# A nanobody against succinate dehydrogenase assembly factor 2

A surface that mixes greasy side chains, charges and loop backbone poses a chemical problem. Covering hydrophobic groups is generally favorable, but each polar group stripped of water needs a new partner. The site considered here, on mitochondrial succinate dehydrogenase assembly factor 2 from Spirurina, presented this mixture across its helices and C-terminal tail.

The target sequence was: MRPHSRMLSGLGRFYSSTAVERTGEETEALRARLLYQSKKRGILENDIIIGGFAEEALSGMSREELLEYDSVINGEHMEWDLFYFMSGKKEPPKELQESAVFRRIRDYVKQKSVDVKP

The starting binder, a nanobody (VHH), was: QVQLQESGGGLVQPGGSLRLSCAASGFTVSDANSYWVRQAPEKGLEWVSTIIDDLSIIYYKDSVKGRFTVSRDNAKNTLYLQMNSLKPEDAAQYYCATRIESNRNEIYRGQGTQVTVSS

All structures and outcomes here were computed, and none was measured. Each variant was made from the best design so far, called the parent, and compared with it. Residues are numbered sequentially along each chain, without an antibody numbering scheme.

## The binder's CDR surface

With Y35R/I58Y, contact with the target was predicted to weaken. These mutations put a positive charge in place of a CDR1 aromatic ring and a ring in place of a CDR2 isoleucine. Neither this variant nor the starting design could be placed reliably on the target, so no contacts explained the difference. The starting design remained the parent.

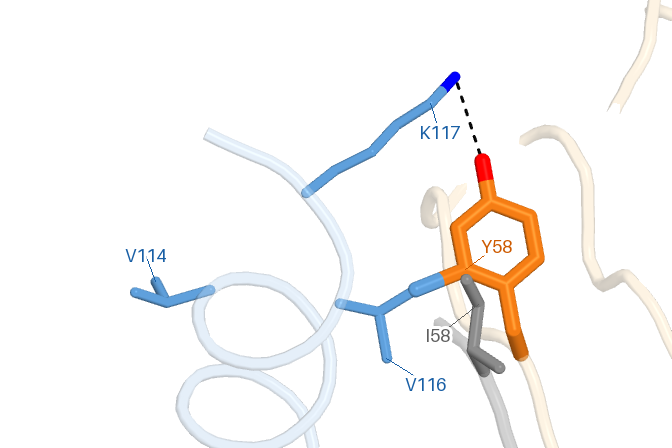
I58Y is shown with target V114, V116 and K117, with the old side chain gray, the new one orange and the target's residues blue. Only one of the repeated predictions is pictured each time, with dashes for its possible hydrogen bonds; a bond that most other predictions lack is treated as absent in the text.

Following Y59S in CDR2, the modelled complex was far more stable. The binder now took up a well-defined position, with its S59 resting against target I48. The tyrosine may have been too bulky to let the two surfaces meet, although there was no reliable earlier structure to confirm this. The variant became the parent.

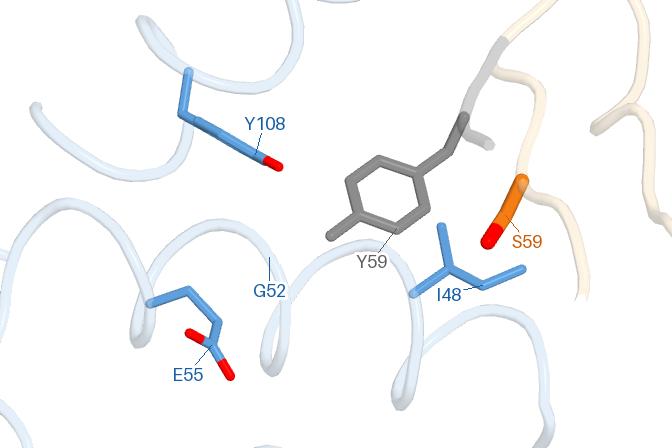
Y59S is shown with target I48, G52, E55 and Y108.

R104L, in CDR3, rendered the binder stickier toward the target in the prediction. Both side chains lay against target W80. Leucine probably suited that indole ring better because it offered a compact hydrophobic surface with no charge to keep solvated. The mutation was carried forward alongside Y59S.

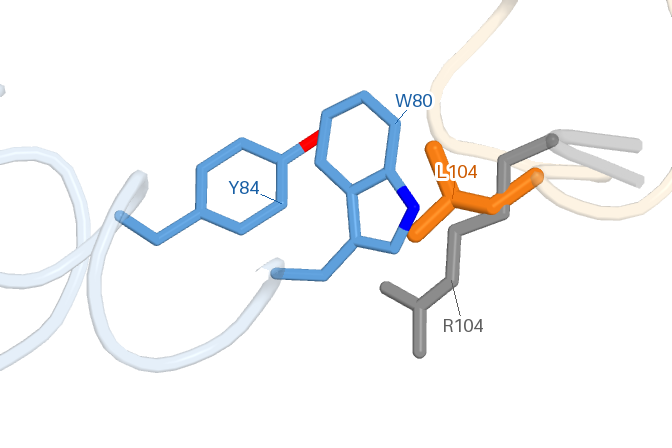
R104L is shown with target W80 and Y84.

## CDR2 and CDR3 against the target's helices

When L55D was applied, contact with the target was expected to weaken greatly. In the parent's CDR2, L55 touched target S87, V109 and S113 and made a backbone hydrogen bond with target V114. With aspartate, no dependable binding arrangement remained, plausibly because a carboxylate is costly to bury where a leucine had fitted. The parent kept L55.

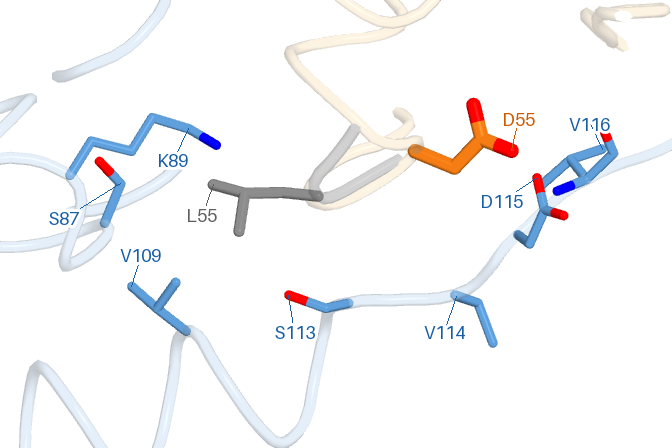
L55D is shown laid onto the parent's pose, with target S87, V109, S113 and V114.

Following L104V, the computed complex was less stable. Valine still met target W80, but being one carbon shorter, it may have covered the ring less well. Binder S71 and D73 also lost contact with target P118, so the cost need not have been entirely local. Leucine stayed.

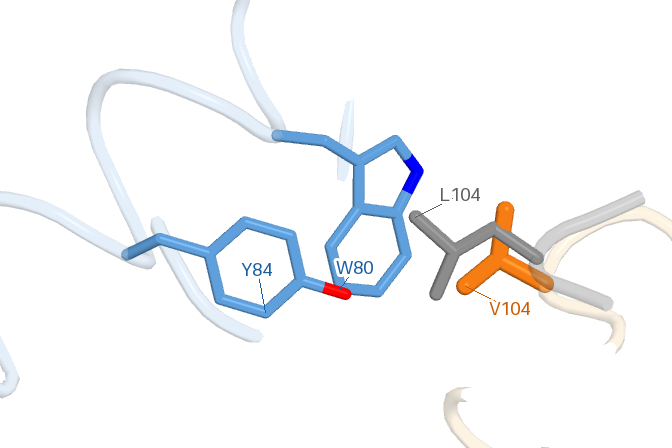
L104V is shown with target W80 and Y84.

L55N/S59R made the binder far less sticky in the model. It replaced the leucine beside target S87, V109 and S113 with a polar amide, and the small serine beside target I48 with a long cation. The binder no longer had a clear placement. Either mutation could have been responsible, and neither was kept.

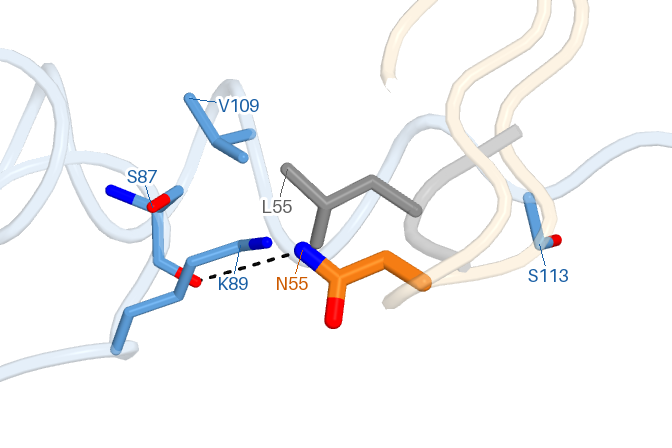
L55N is shown with target S87, K89, V109 and S113.

With T50D in CDR2, contact with the target was predicted to weaken sharply. Binder T50 had leaned on target I48, whereas the aspartate variant could not be positioned with confidence. A negative charge was probably a poor neighbor for that hydrocarbon side chain, and the parent was unchanged.

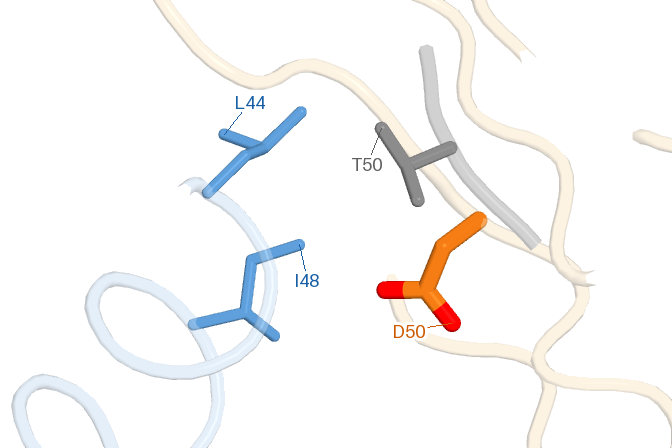
T50D is shown with target L44 and I48.

After L104A, the modelled complex was less stable. Alanine still touched target W80, but had only a methyl group to offer. Elsewhere, binder R99 gained a salt bridge with target E45, while binder I58 lost contact with target V116. Together with the arginine and valine results, this suggested that W80 favored a fairly large, uncharged partner. L104 was retained.

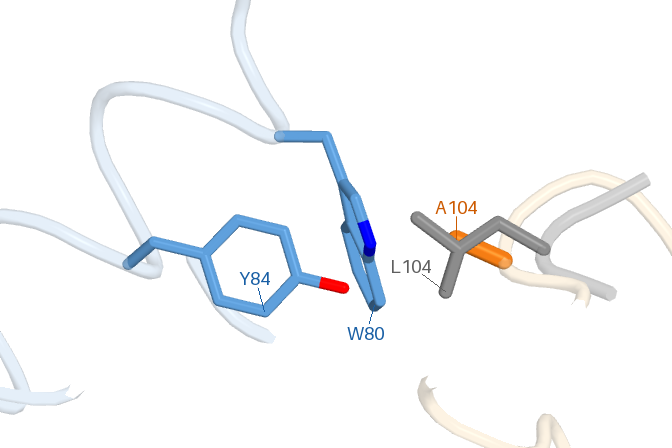
L104A is shown with target W80 and Y84.

## Binder position 59 and target I48

S59I left the binder far less sticky toward the target, by prediction. Serine had touched target I48, and isoleucine reached target K112 as well, but the binder shifted. Its Y35 and W47 gained contact with I48, and its S56 gained a backbone hydrogen bond with target V114. Meanwhile, binder I52 came away from target E45 and I48, and binder L55 from target V109. The extra bulk seemed to displace packing worth more than it added, and the mutation was dropped.

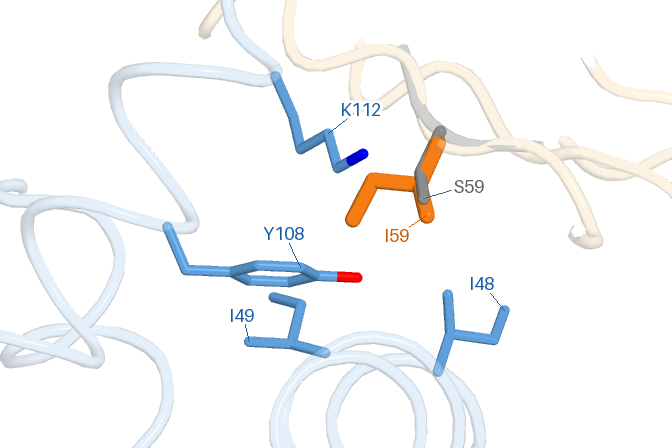
S59I is shown with target I48, I49, Y108 and K112, with the parent laid onto the variant's pose.

When S59M was applied, contact with the target was expected to weaken greatly. The flexible methionine reached beyond target I48 to I49, Y108 and K112. The binder shifted again, with the same gains at its Y35, W47 and S56, while its I52 lost target E45, I48 and I49. A side chain could thus gain neighbors while the design as a whole ranked lower. Position 59 appeared to need a small residue, and serine stayed.

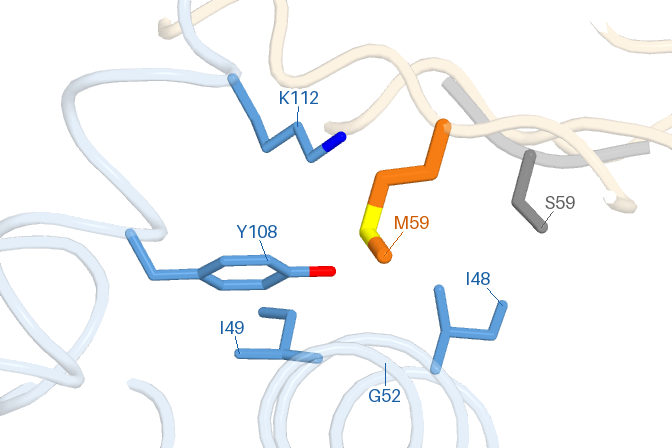
S59M is shown with target I48, I49, Y108 and K112.

## The CDR2 turn and the target's tail

Following D53E/L55W, the computed complex was much less stable. Binder D53 had only grazed target F83 and K89, while L55 had sat among target S87, V109 and S113. With both side chains enlarged, no trustworthy placement emerged. Crowding by tryptophan was a reasonable guess, but the glutamate's share could not be separated, and both were discarded.

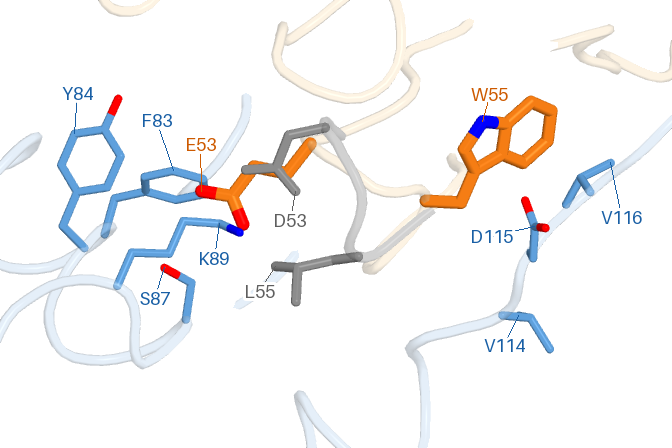
D53E/L55W is shown laid onto the parent's pose, with target F83, S87, K89 and V114.

S56R rendered the modelled binder far less sticky. Serine had touched target V114 and hydrogen-bonded to its backbone. Arginine made a backbone-to-backbone bond with V114, contacted and hydrogen-bonded to target S113, and formed a salt bridge with target D115. The binder shifted, bringing its D54 against target F83 and its L55 against target I49 and F83. However, L55 lost its own backbone bond with V114, and binder D73 left target P118. The contacts alone did not clearly explain so large a drop, though exposed salt bridges often contribute little. The parent was kept.

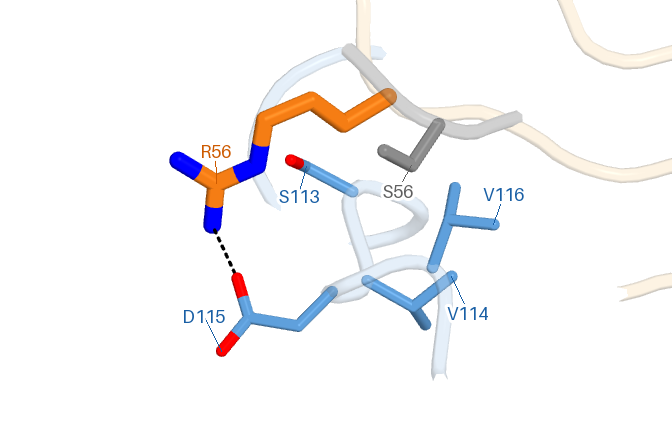
S56R is shown with target S113, V114, D115 and V116.

With T50S, contact with the target was predicted to weaken severely. The mutation preserved the hydroxyl and removed just one methyl group beside target I48, yet the binder's position became uncertain. That methyl, which aspartate also lacked, may have supported packing against I48 or the shape of the binder's strand. Threonine stayed.

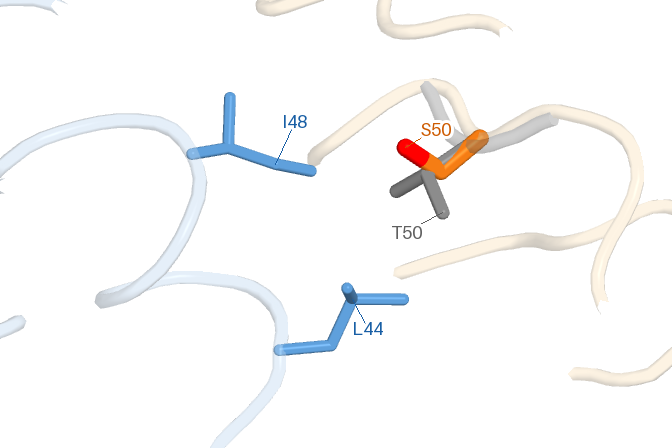
T50S is shown laid onto the parent's pose, with target L44 and I48.

Following S56V/I57V, the predicted complex was far less stable. The first mutation removed the hydroxyl that had bonded to target V114, and the second shortened a side chain that had rested on target I49 and K112. No reliable arrangement remained to show which mattered more, and the pair was set aside.

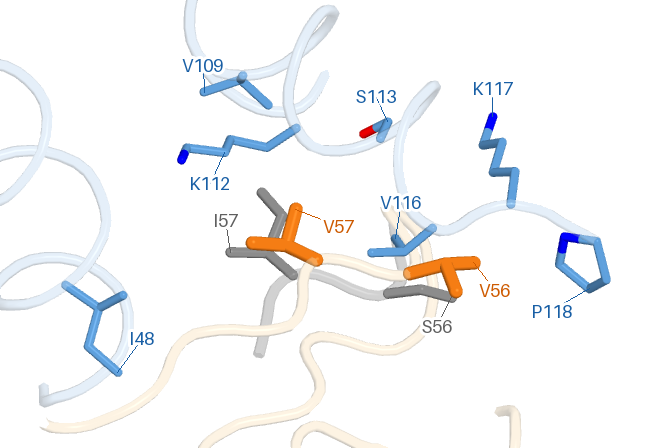
S56V/I57V is shown with target I48, V109, K112, S113 and V116.

I52F/S56G made the binder stickier in the prediction. Binder I52 had touched target E45, I48, I49 and F83, and phenylalanine kept all but I48. Glycine exchanged serine's side-chain hydrogen bond to target V114 for one between the two backbones. As the binder shifted, its N33 met target F83, its W47 met target I48, and its L55 gained a backbone bond with target D115. Binder T50 and L55 lost contact with target I48 and V109, respectively, and binder D54 lost a salt bridge with target K89.

The aromatic ring may have filled the hydrophobic patch better, while glycine may have let the turn lie closer along the tail. Neither mutation was tested alone, so the credit belonged to the pair, and this variant became the parent.

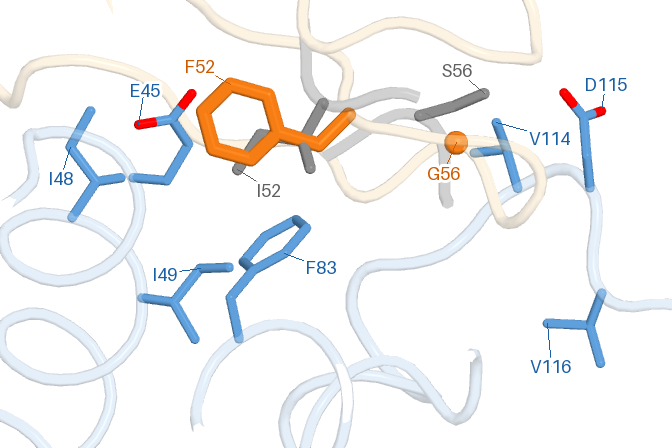
I52F/S56G is shown with target E45, I48, I49, F83, V114 and D115.

## Binder position 57 and its CDR2 neighbors

When I57H was applied, contact with the target was expected to weaken greatly. In the new parent, I57 lay against target I49 and V109, both hydrophobic. The histidine variant had no convincing placement, perhaps because its flat, polar ring fitted poorly in a space that had held a branched side chain. It was not kept.

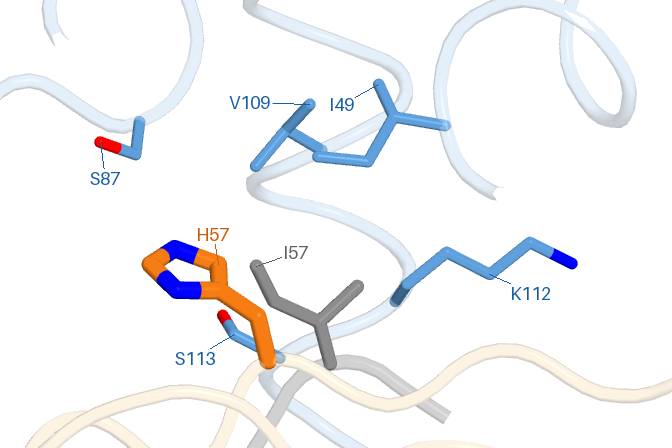
I57H is shown with target I49, V109, K112 and S113.

After F52L/L55G, the modelled complex was much less stable. This pair removed both the ring that met target E45, I49 and F83 and the side chain that met target S87. Glycine could in principle have kept the backbone bonds to target V114 and D115, but the binder could no longer be placed reliably. Lost packing or a floppier turn with two adjacent glycines could have contributed. The parent stood.

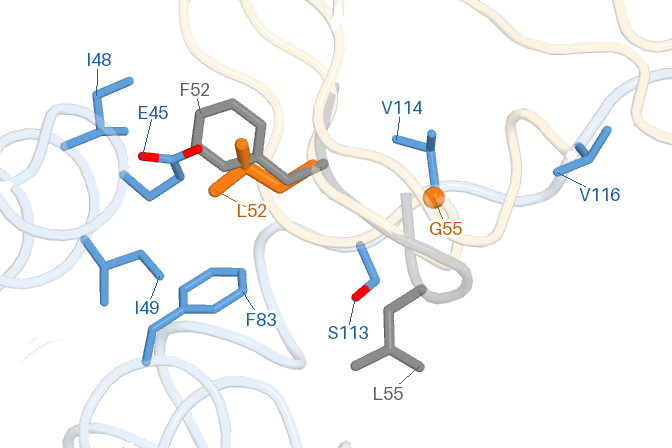
F52L/L55G is shown with target E45, I49, F83, S113 and V114.

D53S/G56L rendered the binder far less sticky, as computed. In the parent, D53 hydrogen-bonded to target S87 and G56 paired with the backbone of target V114, whereas the variant had no well-defined position. Crowding at binder position 56 would fit the earlier arginine and valine variants, but losing the aspartate could also have mattered. Neither mutation was carried forward.

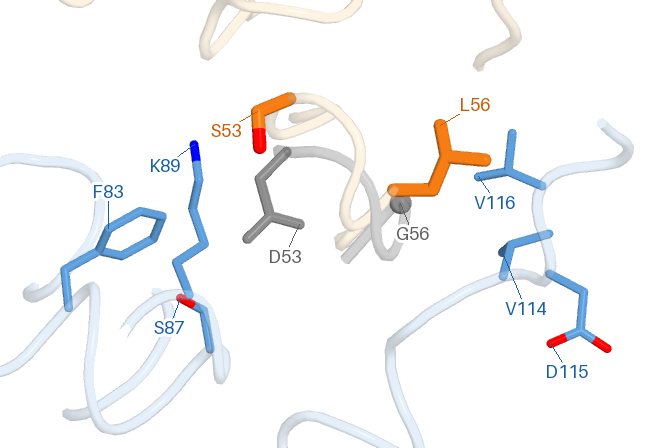
D53S/G56L is shown with target F83, S87, K89, V114 and D115.

With I57T, contact with the target was predicted to persist at about the same strength. Threonine gave up isoleucine's packing against target I49 and V109, instead touching target K112 and hydrogen-bonding to target S113. Unlike histidine, it preserved a branch close to the backbone, and its polar contact may have offset the lost hydrophobic ones. With no clear gain, the parent kept I57.

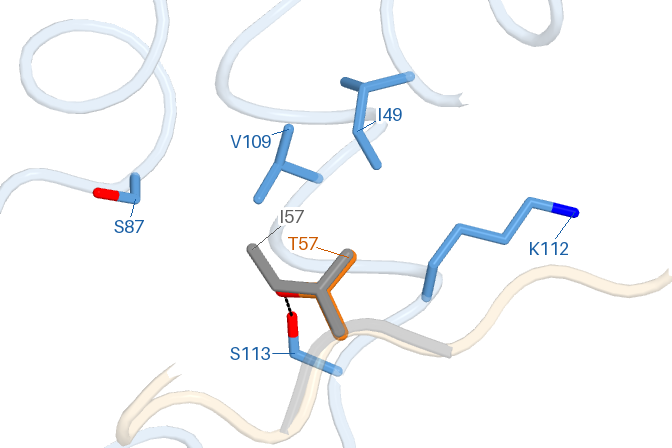
I57T is shown with target I49, V109, K112 and S113.

## The interface as a whole

The best design of the series carried I52F/S56G/Y59S/R104L. It ranked far above the starting design, and its interface was predicted with confidence.

Its sequence was: QVQLQESGGGLVQPGGSLRLSCAASGFTVSDANSYWVRQAPEKGLEWVSTIFDDLGIISYKDSVKGRFTVSRDNAKNTLYLQMNSLKPEDAAQYYCATRIESNLNEIYRGQGTQVTVSS

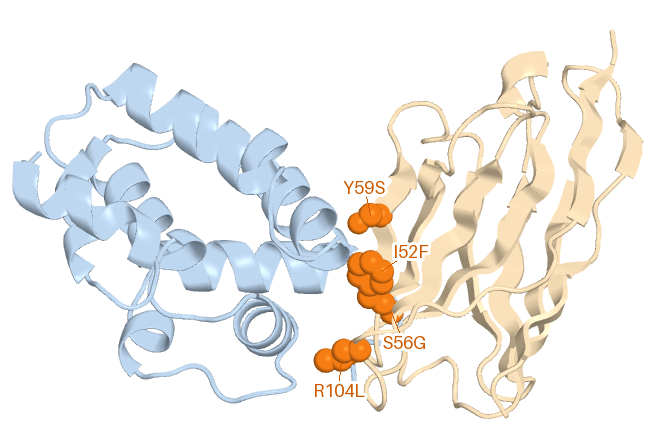
The whole final complex is shown with the target pale blue, the binder pale orange and the side chains that differ from the start as orange spheres.

The predictions favored a binder whose CDR2 both covered hydrophobic side chains on the target's helices and paired with the backbone of its tail. Binder F52 lay against target E45, I49 and F83, and I57 against target I49 and V109, while framework W47 covered target I48. Backbone hydrogen bonds joined binder L55 to target V114 and D115, G56 to target V114, and I58 to target K112. In CDR3, L104 rested on target W80.

Polar partners surrounded this packing. Target E45 received hydrogen bonds from binder N33 and Y35 and formed a salt bridge with binder R99. Binder D53 bonded to target S87, and binder D54, R72 and E101 paired with target K117, D115 and K89, respectively. None of these binder residues was mutated alone, so their individual worth remained unknown.

For this target, the predictions favored leucine at binder positions 55 and 104, a small serine at 59, threonine at 50, isoleucine or threonine at 57, and phenylalanine at 52 together with glycine at 56. They disfavored aspartate at 50 or 55, trimming the side chains at 50 or 104, histidine at 57, and added bulk at 56 or 59, even when the larger residue made new contacts of its own.